The starting design is a 125-residue nanobody modeled against a helical surface of a bacterial manganese transport regulator. Every structure and outcome here is a model's prediction, and none comes from an experiment.

Target: MHLSDFHTFRGYEILDREKKKLTPSMEDYMEMIYRLCMNSPYVRMNQLAEKLNVRTSSSTKIVQKLNALDLVHYEKYGLIELSEKGKILGEYLYHRHHVIERFLELIGNQGSVLKDTELIEHYIRPELLHHLECFNAFMNQNKDIKERYEAFIDKEMNQH

Starting design: QVQLVESGGGSVQAGGSLRLSCAASGRTSSLYAMAWFRQAPGKERENVAVIKTSDGDTYYAESVKGRFTISRDNAKNTVYLQMNSLKPEDTAVYYCAAETYNPSNPFSILYYDYWGQGTQVTVSS

In silico complex, binder last:
Amino acid sequence: MHLSDFHTFRGYEILDREKKKLTPSMEDYMEMIYRLCMNSPYVRMNQLAEKLNVRTSSSTKIVQKLNALDLVHYEKYGLIELSEKGKILGEYLYHRHHVIERFLELIGNQGSVLKDTELIEHYIRPELLHHLECFNAFMNQNKDIKERYEAFIDKEMNQH
Amino acid sequence: QVQLVESGGGSVQAGGSLRLSCAASGRTSSLYAMAWFRQAPGKERENVAVIKTSDGDTYYAESVKGRFTISRDNAKNTVYLQMNSLKPEDTAVYYCAAETYNPSNPFSILYYDYWGQGTQVTVSS
């Protein structure tokens, strides 16, 4: 078993177990909290709200729901920290975002890669995500093939 | 958006040393780690050593611990692999790789988005 497959499997198990209670918005929060925790063990509510471009009152409501699911630890006026469960889920969501974003870049989606990633990422099942991982790795390690694909796409796009 | 160029490969007798260099250019501020991988004929590409850009933490495959040292010159965006006490089984193409993704396990090949063309290291007995 590849180590990335192990992390993907554990994170998906948490996501699958909580899927009736987790919305795409809550997934976005978990992913952002994970990203912010890379630089600090704690996250401030106003920092989170700014990064997500939402009002602090909205982010507080979501964070309280995440706390009730034991995905974060948060008390009013305090700092946000990831639970052990939240770290595992957050890592999966962060990985999922990266894989999809990279895939869209590789296939030639130049305009709105971030927006397209955010639109579709919540619906990509782990089996498909793993195939995207493999595609990305293959293309990144085989520059001659990647260049041939880019040339093919360039011709197709310029004919229209 | 990141280009990697390896140098320093060559042929050496068993017990000898070589130093590989990897120069990174382009949008290097987004990199979380740089690494060396190697691929021997008929084998899968494997991680050899990793250095994180944020704190300089280093990680090594068991097969090279104590013999290989990864280091980084931040001013030049260059990573080095000092290979000492070389063995014939170290014969491989060595690839420099870089990632913009910061997973908890920096050894996975799937996390490396940028790769160099490779440099051959040959260790004769």

Numbering runs sequentially along each chain, without an antibody scheme. The binder sits mainly on its CDR3 loop. Its Tyr101 lies against target Tyr94, His95 and His98, while its Asn102 and Ser104 hydrogen-bond to target Tyr94 and Glu91, respectively. Binder Asp113 forms a salt bridge with target Arg102 and a hydrogen bond with His98. Binder Ile109, Leu110 and Tyr111 rest on target Gln141, Glu133 and His95, in that order. From the framework, Arg45 and Trp115 also meet target Gln141, with Trp115 reaching Asn140 and Lys143 as well.

Round 1. The I109Q variant is predicted to bind the target far worse than the starting design, which remains the parent, meaning the best design so far. Binder Ile109 leans on target Gln141, but with glutamine there the nanobody has no reliable placement. A flexible polar amide may be a poor substitute for a branched hydrocarbon, even opposite a polar residue.

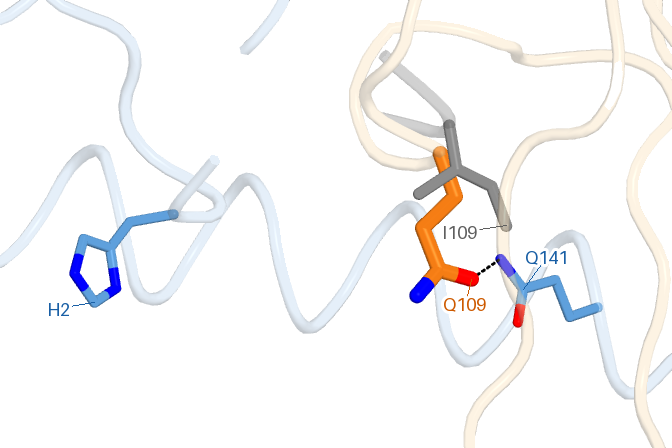
The I109Q swap, with the old side chain in gray, the new one in orange, and target His2 and Gln141 in blue. Dashes in these pictures mark polar contacts in a single prediction; the discussion ignores those that don't recur across predictions.

Round 2. The modeled interaction between the target and the S108T+I109T variant suffers badly, and the parent stays. Binder Ser108 only grazes target His2 and Ser4, whereas Ile109 sits against Gln141. The variant finds no convincing fit. Threonine keeps isoleucine's branching but is smaller and more polar, which could matter, although the two swaps cannot be separated.

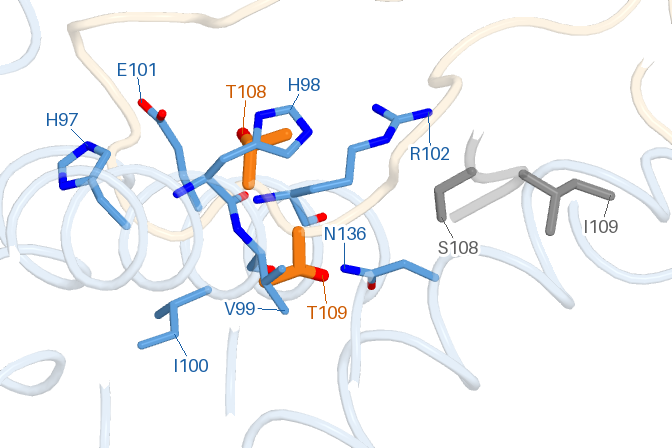
S108T+I109T laid onto the parent's pose, with target His97 through Arg102 and Asn136.

Round 3. The Y101L+N102Q variant loses much of its predicted affinity and is dropped. In the parent, Tyr101 lies against target Tyr94, His95 and His98 and hydrogen-bonds to His95, while the Asn102 backbone bonds to Tyr94. The variant's position is too uncertain to read contacts from. Losing the ring is a plausible cost, but the longer amide next door may contribute.

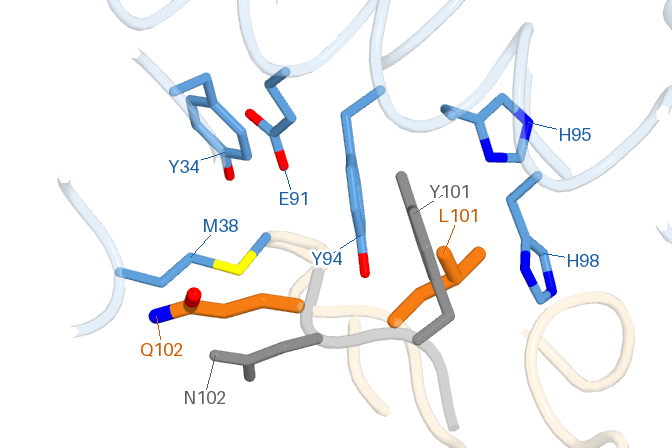
Y101L+N102Q, with target Tyr34, Met38, Glu91, Tyr94, His95 and His98.

Round 4. What is modeled here is Y101N+S104Y, and it appears to impair binding severely, so the parent stands. One swap removes the ring that meets target Tyr94, His95 and His98. The other puts a bulky ring where a small serine hydrogen-bonds to target Glu91. No dependable arrangement emerges, and either change could be responsible.

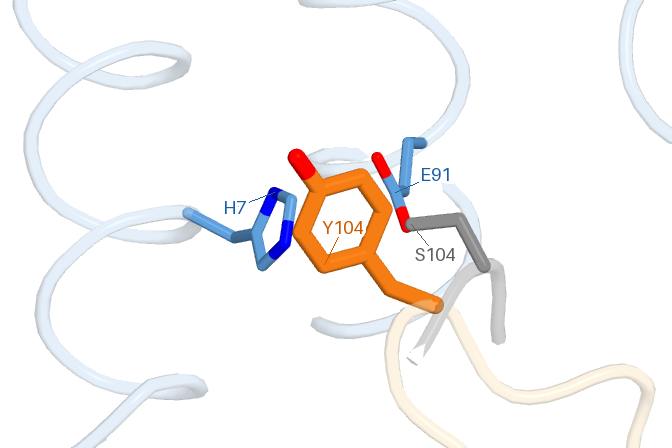
S104Y laid onto the parent's pose, with target His7 and Glu91.

Round 5. The N105D+L110M variant is predicted to bind the target better and becomes the parent. Binder position 105 makes no lasting contact as either residue. Where Leu110 meets only target Glu133, Met110 extends across Glu133, Cys134 and Ala137, although binder Arg45 stops resting on Gln141. Methionine's longer, unbranched chain may follow the helix surface more closely, but this pair alone cannot assign the gain.

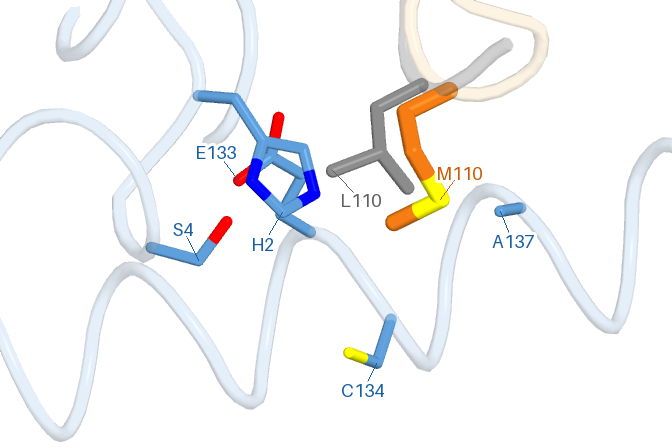
L110M, with target His2, Ser4, Glu133, Cys134 and Ala137.

Round 6. The computed interaction between the target and the Y32N+Y111V variant benefits, and both swaps carry forward. Binder Tyr32, in CDR1, only brushes target Tyr94, and Tyr111 rests on His95. Neither replacement keeps a steady contact. Meanwhile, the backbone hydrogen bond to target Tyr94 passes from binder Asn102 to Tyr101. Removing bulk may let the loop settle differently, but the contacts do not clearly explain the improvement.

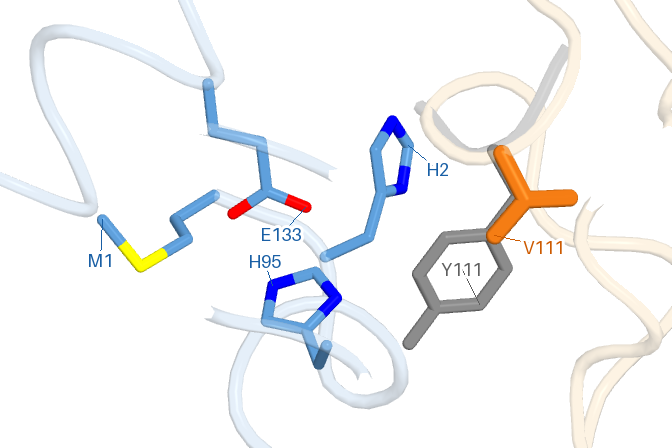
Y111V, with target Met1, His2, His95 and Glu133.

Round 7. The I109L+Y114Q variant shows a steep loss of predicted affinity and is set aside. In this parent, Ile109 meets target Gln141 and Tyr114 hydrogen-bonds to target Arg102. The variant cannot be placed with confidence. Leucine preserves hydrophobicity, so the cost may lie in the exact shape at 109, the loss of tyrosine at 114, or both.

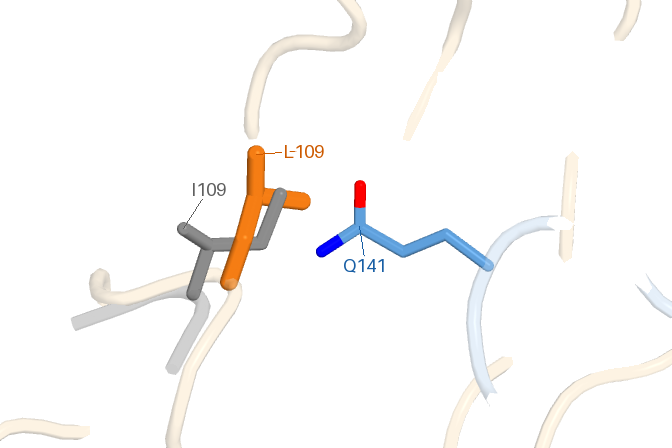
I109L, with target Gln141.

Round 8. Modeling N102I+Y112L suggests that it greatly impairs binding, and the parent is kept. Binder Asn102 has only glancing contact with target Met38 and Tyr94, as does Tyr112 with Asn140, yet the variant has no trustworthy docking. Such light contacts do not explain the loss. One or both residues might help shape CDR3.

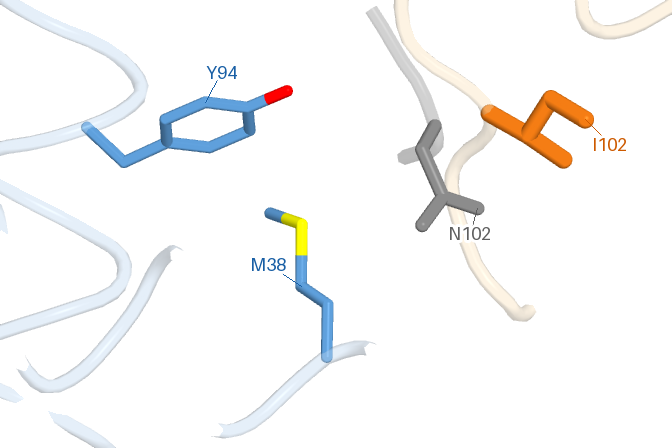
N102I laid onto the parent's pose, with target Met38 and Tyr94.

Round 9. The Y101R variant is expected to bind the target far worse and is not kept. Binder Arg101 retains the backbone hydrogen bond to target Tyr94, a hydrogen bond to His95 and contact with His98. It gives up the packing against Tyr94 and His95 and the bond to the His95 backbone, while binder Asp113 loses its bond to His98. This patch seems to need a broad ring surface that a slender, charged chain cannot supply.

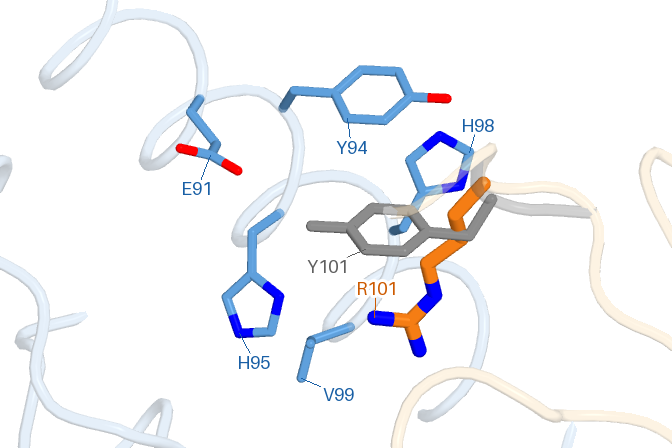
Y101R, with target Glu91, Tyr94, His95, His98 and Val99.

Round 10. The predicted interaction with the M110A variant suffers heavily, so Met110 stays. Alanine's methyl group is too short to span target Glu133, Cys134 and Ala137 as methionine does, and the nanobody no longer settles in a definite position. This single swap suggests that nonpolar reach at binder position 110 is an important support for the interface.

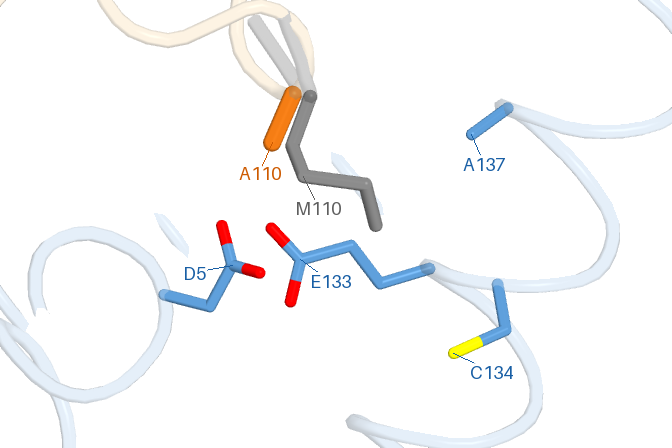
M110A laid onto the parent's pose, with target Asp5, Glu133, Cys134 and Ala137.

Round 11. The D113W variant loses a great deal of computed affinity and is discarded. Binder Asp113 pairs its charge with target Arg102 and hydrogen-bonds to His98 and Asn140. Tryptophan instead spreads over target Arg102, Leu106, Asn136 and Asn140, with a backbone bond to Asn140, and the nanobody shifts. Binder Glu99 picks up a salt bridge to Arg102, but binder Arg45, Tyr101 and Ser104 lose hydrogen bonds to target Gln141, Tyr94 and Glu91, respectively. Extra surface apparently cannot replace a compact acid in this polar network.

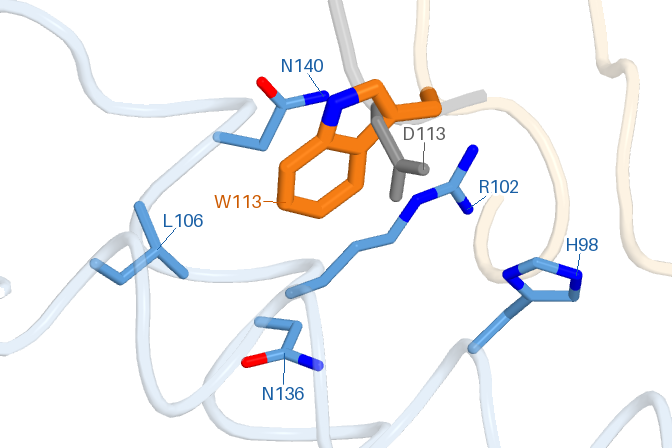
D113W, with target His98, Arg102, Leu106, Asn136 and Asn140.

Round 12. The swap modeled here is Y101L alone, and it appears to impair binding, leaving the parent in place. Leucine still touches target Tyr94 and His98, but it loses His95 and the hydrogen bonds made by Tyr101. Binder Ser104 and Asp113 also lose bonds to target Glu91 and Asn140. The penalty is milder than with arginine, suggesting that nonpolar bulk does part of the ring's job.

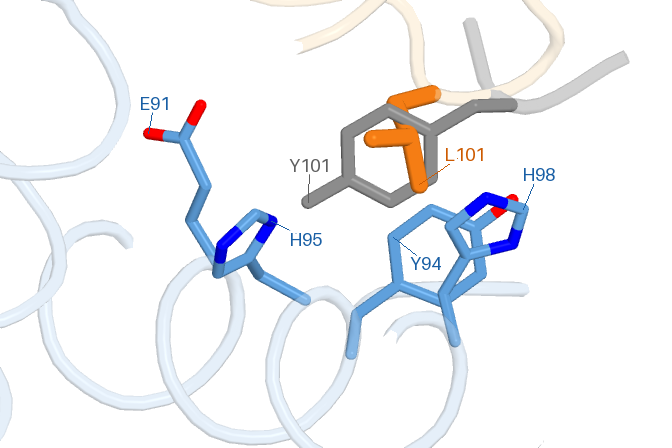
Y101L, with target Glu91, Tyr94, His95 and His98.

Round 13. The S108A+Y114S variant is predicted to bind the target much worse and goes no further. Binder Ser108 has no persistent target contact in the parent, while Tyr114 hydrogen-bonds to target Arg102. The variant's placement is unresolved. Both variants that replace Tyr114 fare badly, which hints at a role for it, but each carries a second swap.

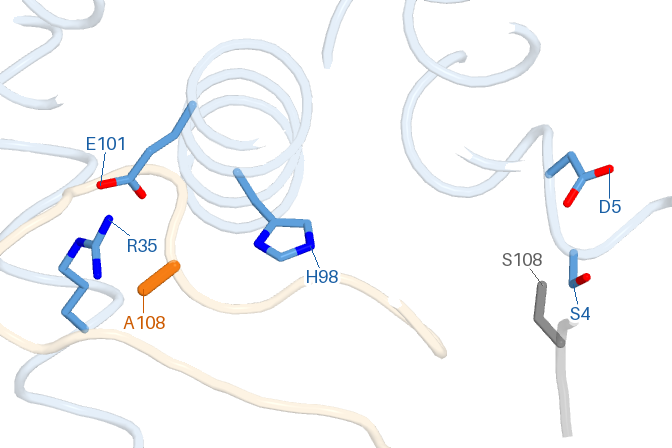
S108A laid onto the parent's pose, with target Ser4, Asp5, Arg35, His98 and Glu101.

Round 14. The modeled interaction with the D105N variant is essentially unaffected, and the parent keeps Asp105. Neither residue holds a steady contact with the target, and the loss of binder Trp115's backbone bond to target Lys143 carries no evident cost. Since this reverses one swap from round 5, it points to L110M as the likely source of that gain.

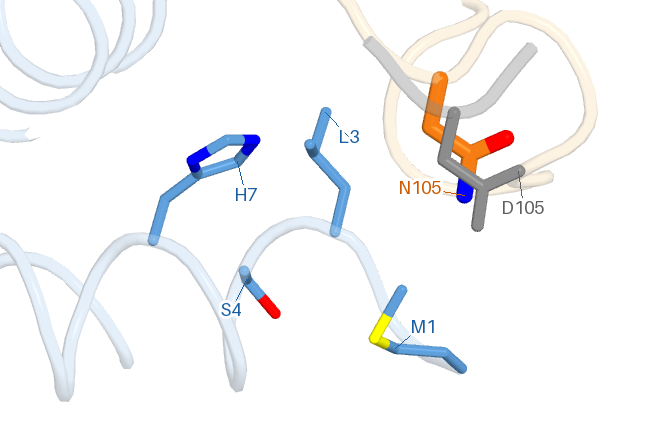
D105N, with target Met1, Leu3, Ser4 and His7.

Round 15. The Y101W variant gains predicted affinity and becomes the parent. Binder Trp101 keeps the backbone bond to target Tyr94 and the packing against Tyr94, His95 and His98, and it hydrogen-bonds to His98 in place of His95. Binder Ser104 now also nestles against target Glu91, while Arg45 loses its bond to the Gln141 backbone. The larger indole probably covers this aromatic patch better while still offering a hydrogen-bond donor.

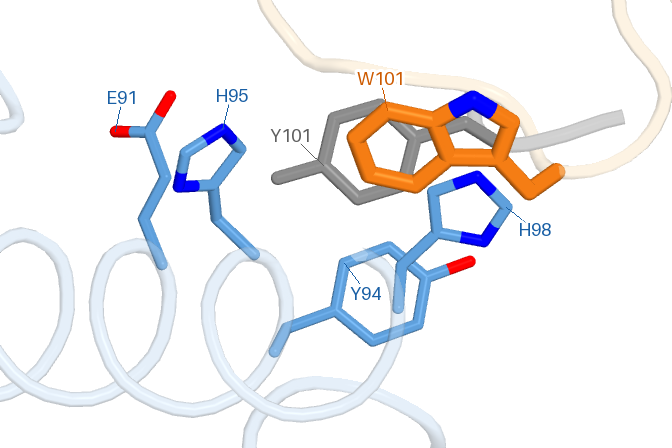
Y101W, with target Glu91, Tyr94, His95 and His98.

The best design overall is Y32N+Y101W+N105D+L110M+Y111V. It is predicted to bind far better than the starting design, and its interface is modeled with confidence.

Final design: QVQLVESGGGSVQAGGSLRLSCAASGRTSSLNAMAWFRQAPGKERENVAVIKTSDGDTYYAESVKGRFTISRDNAKNTVYLQMNSLKPEDTAVYYCAAETWNPSDPFSIMVYDYWGQGTQVTVSS

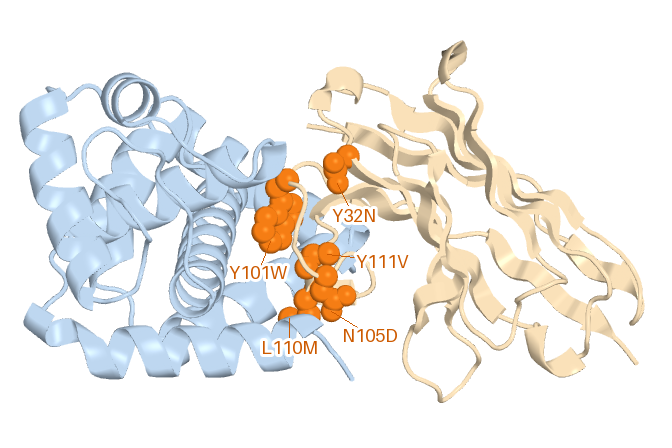
The whole final complex, with the target in pale blue, the binder in pale orange, and side chains that differ from the start as orange spheres.

The predictions favor an interface carried by binder positions 101, 110 and 113. Position 101 does best with a large aromatic against target Tyr94, His95 and His98, with tryptophan ahead of tyrosine. Position 110 appears to suit a long, flexible, nonpolar chain such as methionine, lying along target Glu133, Cys134 and Ala137. At 113, a compact acid pairs with target Arg102 and bonds to His98 and Asn140.

Around these, the models favor keeping binder Ile109 against target Gln141. The best design also has Ser104 at target Glu91, Tyr114 at Arg102, and framework Trp115 and Gln117 along target Asn140, Gln141 and Lys143, although none of these is tested alone. Binder position 105 accepts asparagine or aspartate, and the tyrosines at 32 and 111 can give way together to smaller residues. The predictions argue against arginine or leucine at 101, glutamine at 109, alanine at 110 and tryptophan at 113. They also caution against treating lightly contacting CDR3 residues, such as the pair Asn102 and Tyr112, as free to change.